A phenylalanine on a helix sits at the centre of this site on a bacterial PBP domain-containing protein, and the binder is a nanobody. All structures and binding effects here are model predictions, so experiments might show otherwise.

Target: MKRITWLILLFFTSISPVSQAVEVITHPDLKIESLSAIKARNIFSMRSHNWPDGSPVRVYVLSDDNDLHKQFSKQKLGIFPYKLRRVWDRYVFSGTGQAPITVENEDEMIEVISTTKGAIGYANKGSVNVHIIEIR

Starting nanobody: QLQLVESGGGLVQAGGSLRLSCTASGSFTLMGWFRQGPGKEREFVAVIRLSSEATYYVDSVKGRFTISRDNAKNTLYLQMNSLKSEDTAVYYCAAVRISPFGQPRYWGKGTRVTVSS

In silico complex, binder last:
């Protein structure tokens, strides 16, 4: 009787978690493919109000304590969230500008960006029905 | 009814100190101070975010003025040190309540500060 030794090699395919990659998203009709980091900061700090064609920029953000907002602010704009809030509060209080519109969650962000002309915001990679804009 | 009442204005010599108070009847997200000097437009001085106590000042008053809040008394303060003649103005307490229809700003009647040399 031959002993058959079954070596079961268990290959655990470790599925690495998809790294959360923040993307800046705009309404699908926007024709701009990239923004400089400086232009992106000017837009999200509410310093710049118009696209090059003169149409209004409509900025949407998540709450200051939202993890995706924190990632976006640091990784795409290169600034801490509290510095954005400080600039917005100054504009609102002094009457020299406005704060962005706050949305409740990422699903609402994607919906409002996809349906509002001139809209810009951010979401995790893999968003659909939006234009992805590169920050250089 | 939302009201802001300032007090603490007066005559003070240059280099002196003065503390303004503003008592609020209601809740706001931002509170702060404006001033209007003789023949000048009203200008921003300082703001505080009431939830975080984060502050911002116009450059001309940084290091000399301090904005603060007593939550228990619903009272805003402006401590003004090292006063200069250019600080002579009517000082207005202001507050912002954020709403879906905009960001209305509420105003006090003002308190006069005169800095003599």
């Amino acid at each position: 009787m031959k002993r058959i030794t079954w070596l079961i090699l268990l290959f655990f395919t470790s599925i690495s978690p998809v790294s959360q990659a923040v993307e800046v998203i705009t309404h699908p009709d926007l024709k701009i493919e990239s923004l400089s980091a400086i232009k992106a900061r000017n837009i999200f700090s509410m310093r710049s109000h118009n696209w090059p064609d003169g149409s209004p920029v409509r900025v949407y953000v998540l709450s200051d304590d939202n993890d995706l907002h924190k990632q976006f602010s640091k990784q795409k704009l290169g600034i801490f969230p509290y510095k954005l809030r400080r600039v917005w509060d100054r504009y609102v209080f002094s009457g020299t500008g406005q704060a962005p519109i706050t949305v409740e969650n990422e699903d609402e962000m994607i919906e409002v960006i996809s349906t509002t002309k001139g809209a810009i915001g951010y979401a995790n990679k893999g968003s659909v029905n939006v234009h992805i804009i590169e920050i250089r | 009814q939302l009201q802001l009442v300032e007090s603490g204005g007066g005559l003070v010599q240059a280099g002196g100190s003065l503390r303004l108070s503003c008592t609020a009847s209601g809740s706001f997200t931002l509170m702060g101070w404006f001033r209007q000097g003789p023949g000048k437009e009203r200008e921003f001085v300082a703001v505080i975010r009431l939830s975080s106590e984060a502050t911002y000042y116009v450059d001309s008053v940084k290091g000399r003025f301090t904005i603060s809040r007593d939550n228990a008394k619903n009272t805003l303060y402006l401590q003004m040190n090292s006063l200069k003649s250019e600080d002579t103005a009517v000082y207005y307490c202001a507050a912002v309540r954020i709403s879906p229809f905009g960001q209305p700003r509420y105003w006090g009647k003002g308190t006069r500060v005169t800095v003599s040399s």

Numbering is sequential along each chain, without an antibody scheme. The target's F93 lies beside V92 and S94, with R85, R86, D89 and R90 forming a charged helical patch nearby. Binder L30, F34, F44, V47, A94 and V96 initially surround the F93 ring.

The first mutant is V96→I, enlarging a valine that rests against target V92 and F93. Predicted affinity goes down relative to the start, which stays in place. No reliable pose emerges, so contacts cannot explain the loss.

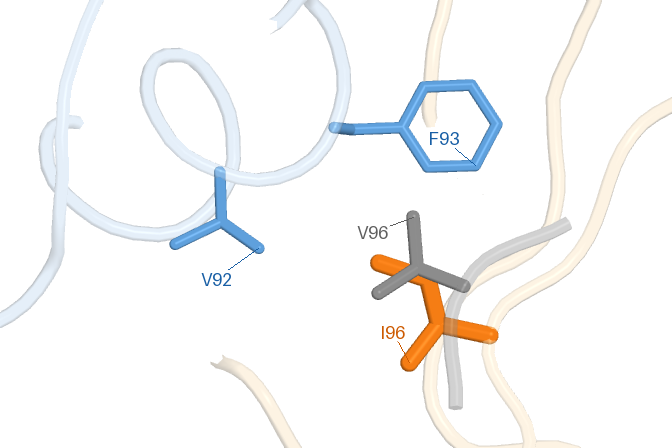
V96→I beside target V92 and F93, with the old side chain gray, the new one orange and target residues blue. Throughout, dashed lines are the polar contacts of just the one model drawn; the text counts only contacts that most of the models share.

R49→T + T55→V + Y56→R + R105→S alters the polar rim. Binder R49 forms a salt bridge with target D89, T55 grazes R86, Y56 lies against R86 and R90, and R105 hydrogen-bonds to the F93 backbone. Engagement likely fades sharply. The pose is uncertain, but losing a salt bridge while pointing an arginine at two others is a plausible cause.

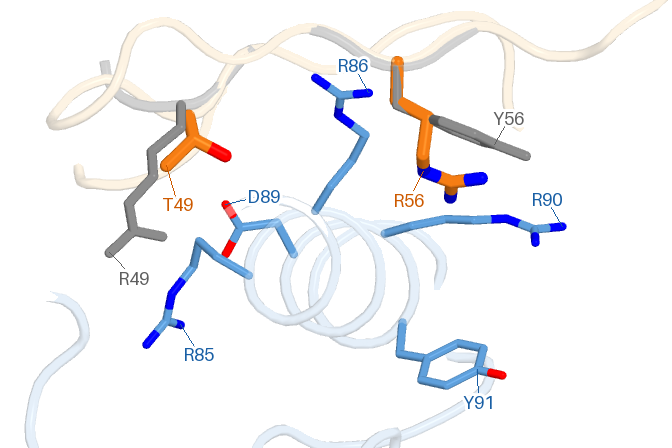
Y56→R and R49→T, laid onto the earlier pose, with target R85, R86, D89, R90 and Y91.

In M31→F + V47→M, the old methionine only brushes target F93, while the valine packs against it. The pair likely makes a far tighter binder and becomes the best design so far. M47 reaches target D89 and R90 as well as F93, whereas F31 stays marginal. Binder R105 adds a hydrogen bond to the V92 backbone, and F44 loses target S94. Methionine's reach may explain the gain, though neither replacement is tested alone.

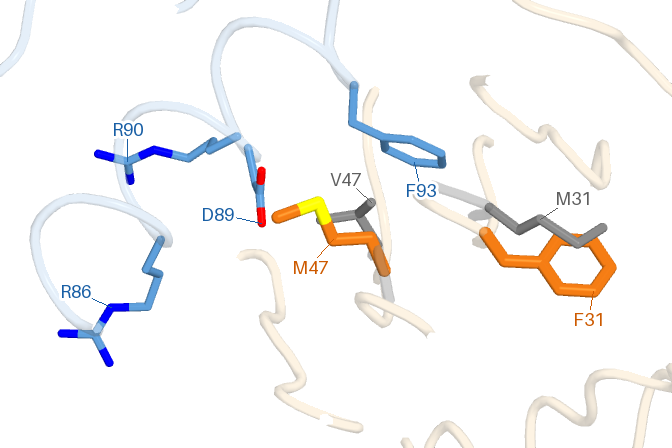
V47→M and M31→F with target R86, D89, R90 and F93.

On that background, Y56→D replaces a tyrosine that leans on target R86 and R90 and hydrogen-bonds to the latter. The change seems to help predicted binding and is carried forward. D56 still touches R86 and forms a salt bridge with R90, which also gains contact with binder F44 and a hydrogen bond from the Y57 backbone. Binder R105 trades the backbone of target V92 for that of S94. A carboxylate probably suits this positive patch better than a neutral ring.

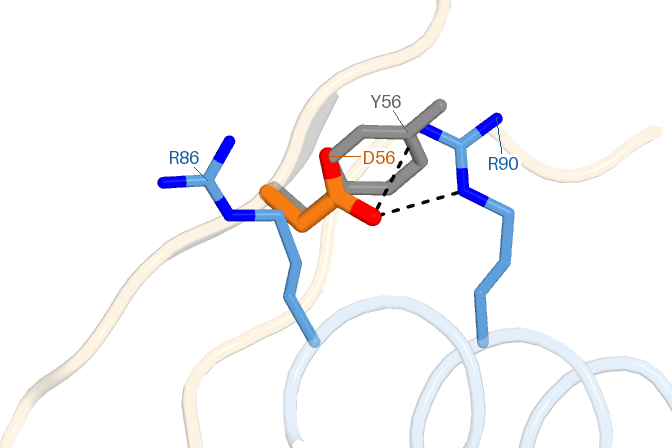
Y56→D with target R86 and R90.

F31→M + M47→V + D56→Y + R105→K restores the starting sequence except at position 105. It involves F31's slight touch on target F93, M47's broad packing, D56's salt bridge and R105's backbone bonds. Predicted affinity goes down steeply, and no dependable pose results. Undoing the earlier gains could suffice, so lysine's own effect is unknown.

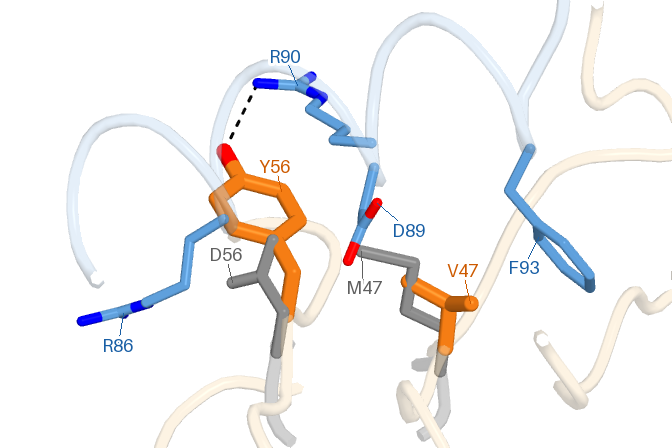
D56→Y and M47→V with target R86, D89, R90 and F93.

F31→M + M47→V + A54→S + V96→I repeats two of those reversions but keeps D56. Binder A54 has no steady contact, and V96 here touches only target F93. Engagement likely intensifies, making this the best design so far. I96 covers target V92 and F93, S54 grazes R86, and V47 touches F93 alone. Binder F44 regains target S94, R105 switches back from S94 to V92, and binder K62 nears the like-charged R90. Isoleucine's extra packing may contribute, but it fared worse in the starting design, so any benefit would depend on context.

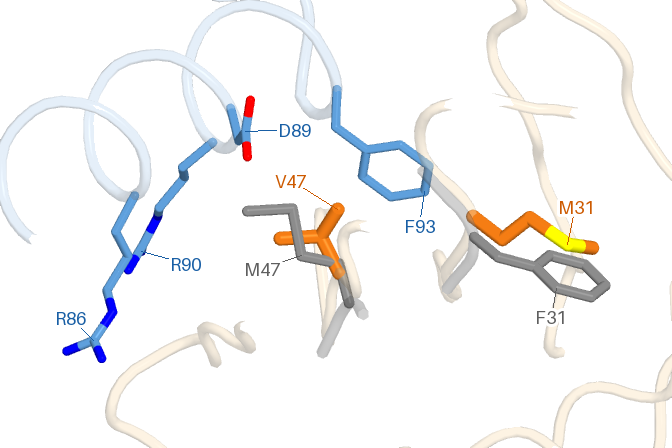
M47→V and F31→M with target R86, D89, R90 and F93.

M31→F + G32→A + T55→I + I96→V changes two residues that skim target F93, a threonine whose backbone now hydrogen-bonds to R86, and the isoleucine on V92 and F93. The result is likely a far looser binder, with no settled pose. Both F31 and V96 appear in earlier improvements, so suspicion falls on A32, I55 or the combination.

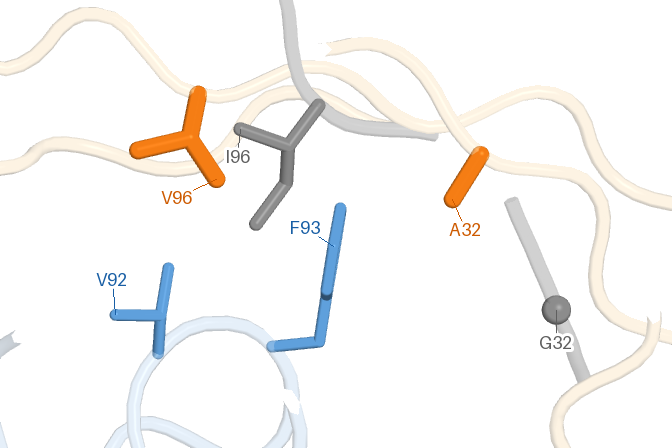
I96→V and G32→A with target V92 and F93.

T55→Y changes only the threonine whose backbone bonds to target R86. It seems to hurt predicted binding badly. Y55 hardly reaches R86, and the hydrogen bond is gone. Threonine's small, branched side chain may hold the backbone in position for that bond.

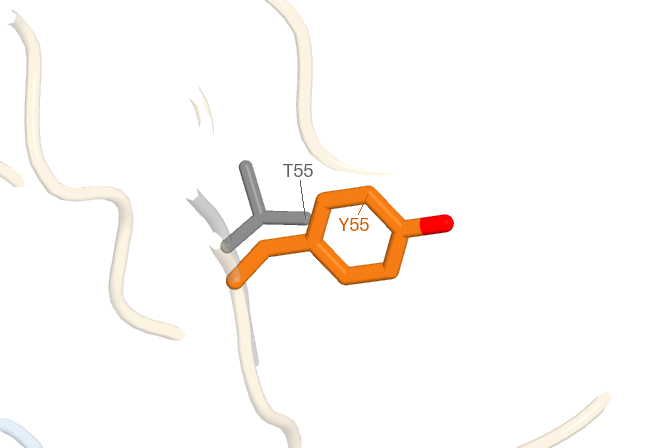
T55→Y, with no target residue close enough to draw.

L30→D + G32→M + D56→G + R105→Q replaces the leucine lying across target D89, V92 and F93, the glycine beside F93, the salt-bridge partner of R90 and the backbone-binding arginine. Predicted affinity drops far below that of the best design so far. No pose can be trusted, perhaps because hydrophobic and polar anchors disappear together.

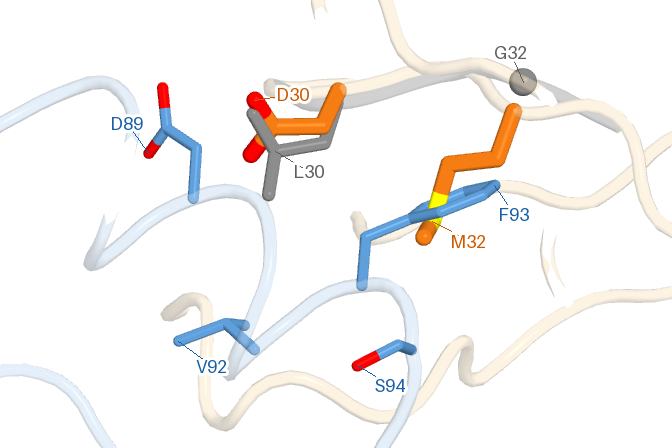
L30→D and G32→M, laid onto the earlier pose, with target D89, V92, F93 and S94.

A94→M lengthens a binder alanine that touches target F93. Engagement likely remains steady, and alanine is kept. M94 also contacts only F93, suggesting that the longer chain fits but finds nothing more to grip.

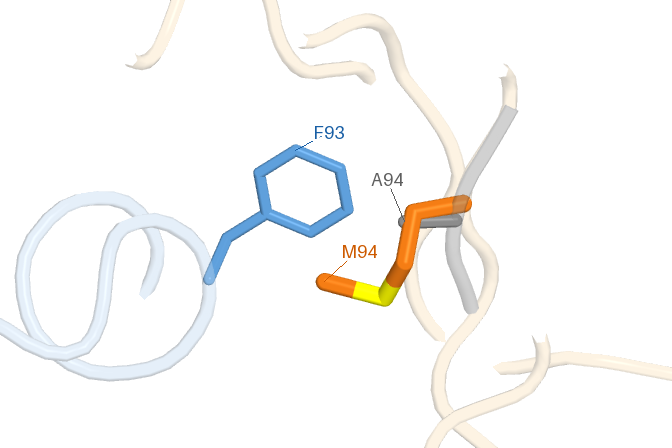
Binder A94→M with target F93.

In S54→Y + R105→D, the serine grazes target R86 and the arginine hydrogen-bonds to the backbone of V92 and F93. The pair likely makes a looser binder. D105 has no steady contact, binder L30 loses target V92, and binder A94 loses F93. Meanwhile Y54 finds target Y82, and binder P104 meets F93. Aspartate cannot donate hydrogen bonds to backbone carbonyls, a loss that the new packing may only partly offset.

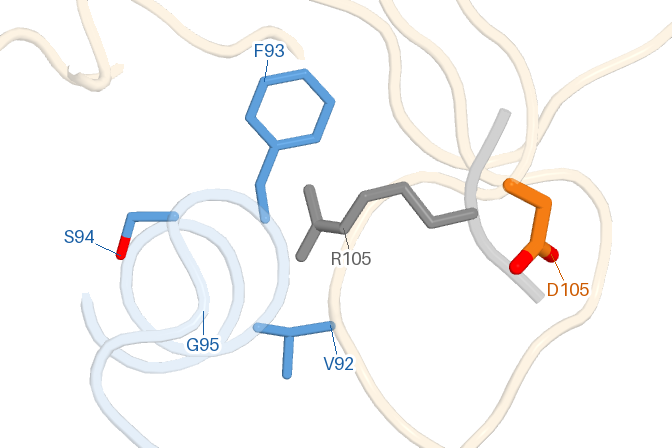
R105→D with target V92, F93, S94 and G95.

I96→V + R105→V shortens two residues that hold target V92 and F93, one by packing and one by hydrogen bonds. The change seems to hurt predicted binding greatly. V96 retains only F93, and V105 makes no lasting contact. Binder R49 and I98 gain packing on target D89 and V92 respectively, apparently too little to compensate.

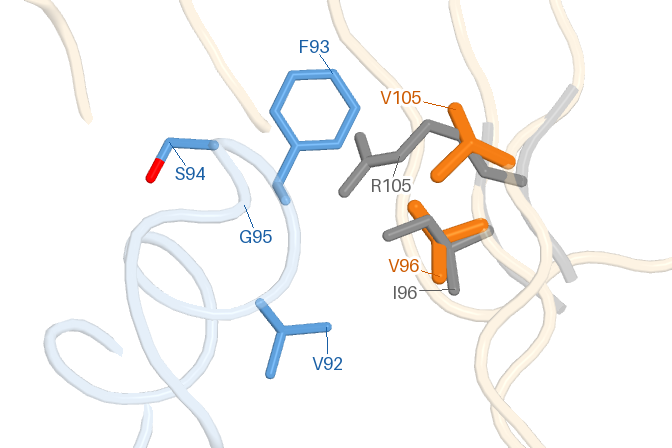
I96→V and R105→V with target V92, F93, S94 and G95.

G32→E + I96→E puts glutamates where glycine skims target F93 and isoleucine covers V92 and F93. Predicted affinity falls sharply. The model cannot place the binder reliably, possibly because burying charges against hydrophobic side chains is costly.

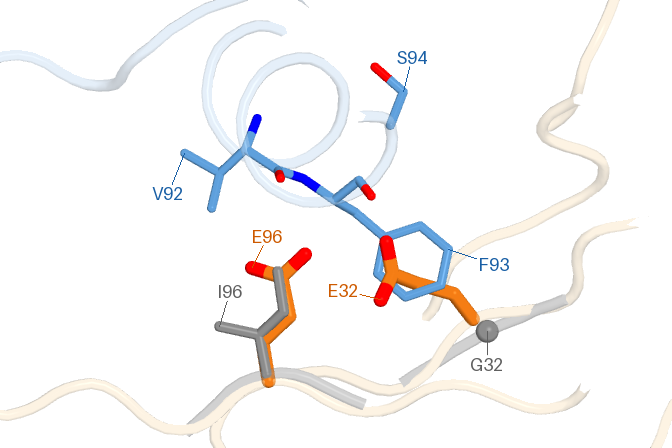
I96→E and G32→E, laid onto the earlier pose, with target V92, F93 and S94.

L30→Y + T55→M + S99→T + R105→F involves the leucine on target D89, V92 and F93, the threonine bonded to R86, a serine with no steady partner, and the backbone-binding arginine. Engagement likely fades severely, and the pose is unresolved. Phenylalanine cannot supply arginine's hydrogen bonds, but the other replacements may share the blame.

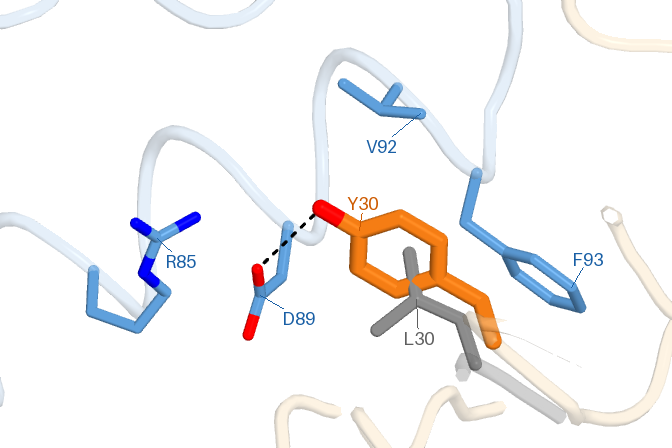
L30→Y with target R85, D89, V92 and F93.

G32→L + R49→W adds bulk at the glycine near target F93 and replaces the arginine that bridges to D89 and lies against R85. This likely makes a much looser binder, without a credible pose. Crowding near F93 or losing the salt bridge may outweigh any relief of repulsion from R85.

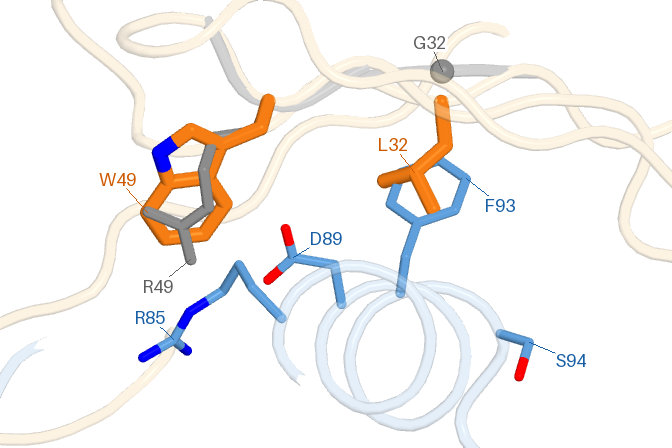
R49→W and G32→L, laid onto the earlier pose, with target R85, D89, F93 and S94.

L30→Y on its own replaces the leucine spanning target D89, V92 and F93. It seems to hurt predicted binding substantially. Yet Y30 keeps those contacts and adds a hydrogen bond to D89, which binder R49 now also packs against. The contacts do not explain the loss, though the rigid ring may fit less comfortably.

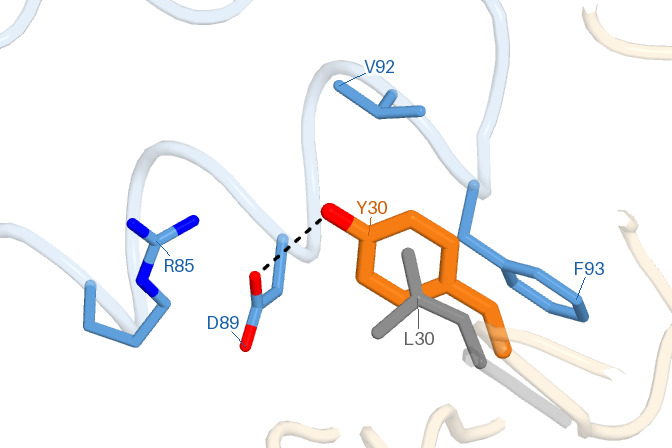
L30→Y with target R85, D89, V92 and F93.

M31→T + R49→T + D56→S + I96→Y replaces the salt-bridge partners of target D89 and R90, the methionine brushing F93 and the isoleucine on V92 and F93. Predicted affinity goes down by a wide margin. With no firm pose, lost charge pairing and crowding by tyrosine both remain possible causes.

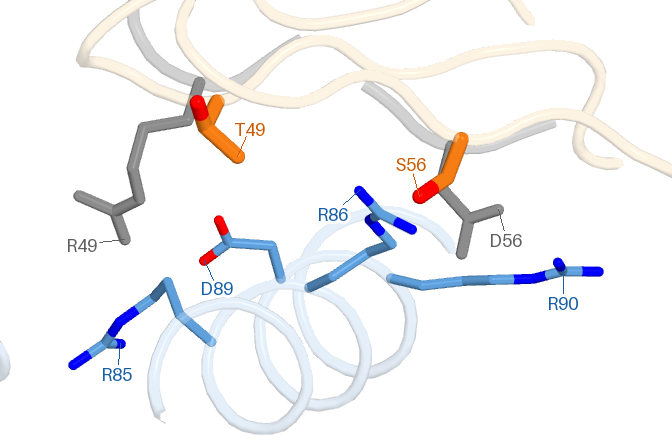
D56→S and R49→T, laid onto the earlier pose, with target R85, R86, D89 and R90.

R105→G removes just the side chain that hydrogen-bonds to the backbone of target V92 and F93. Engagement likely fades sharply. G105 has no steady contact, and binder L30 and F34 lose target V92 and S94 respectively, although binder P104 meets F93. Arginine probably caps the helix end and keeps the neighbouring packing aligned.

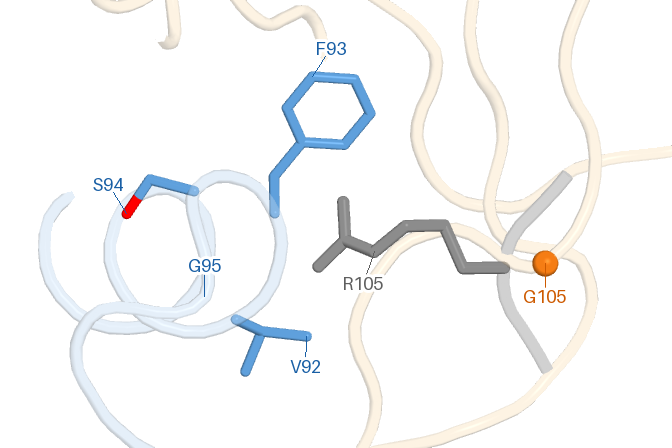
R105→G with target V92, F93, S94 and G95.

The best design overall differs from the start by A54→S + Y56→D + V96→I. It is predicted to bind far better, with a confidently modelled interface.

Its sequence: QLQLVESGGGLVQAGGSLRLSCTASGSFTLMGWFRQGPGKEREFVAVIRLSSESTDYVDSVKGRFTISRDNAKNTLYLQMNSLKSEDTAVYYCAAIRISPFGQPRYWGKGTRVTVSS

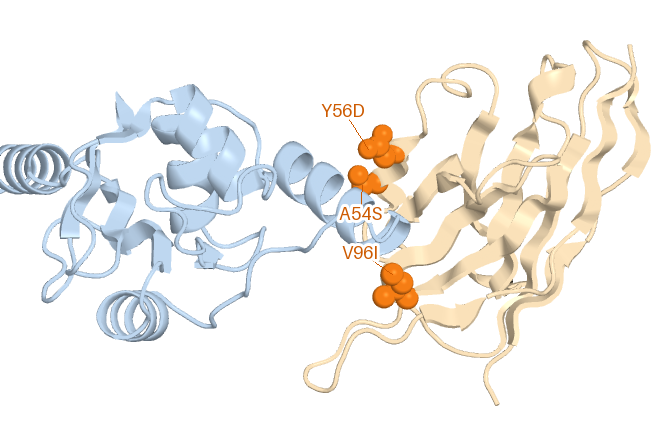
The whole complex, with the target pale blue, the binder pale orange and side chains that differ from the start as orange spheres.

The predictions favor a hydrophobic pocket around target F93, built from binder L30, F34, F44, V47, A94 and I96, with L30 and I96 also covering V92. Leucine is strongly preferred to tyrosine at 30, and methionine is tolerated at 94. The choices of valine or methionine at 47 and valine or isoleucine at 96 are best judged together with the rest of the design.

Around that pocket, they favor binder R105 for hydrogen bonds to the target backbone, D56 against target R90, and T55 with its backbone bond to target R86. Binder R49 opposite target D89 also looks worth keeping, although it is never replaced alone. They argue against tyrosine at 55, acidic residues beside target F93 and removing the polar anchors. Every mutant that enlarges binder G32 fares far worse, always alongside other replacements, so glycine is the cautious choice there.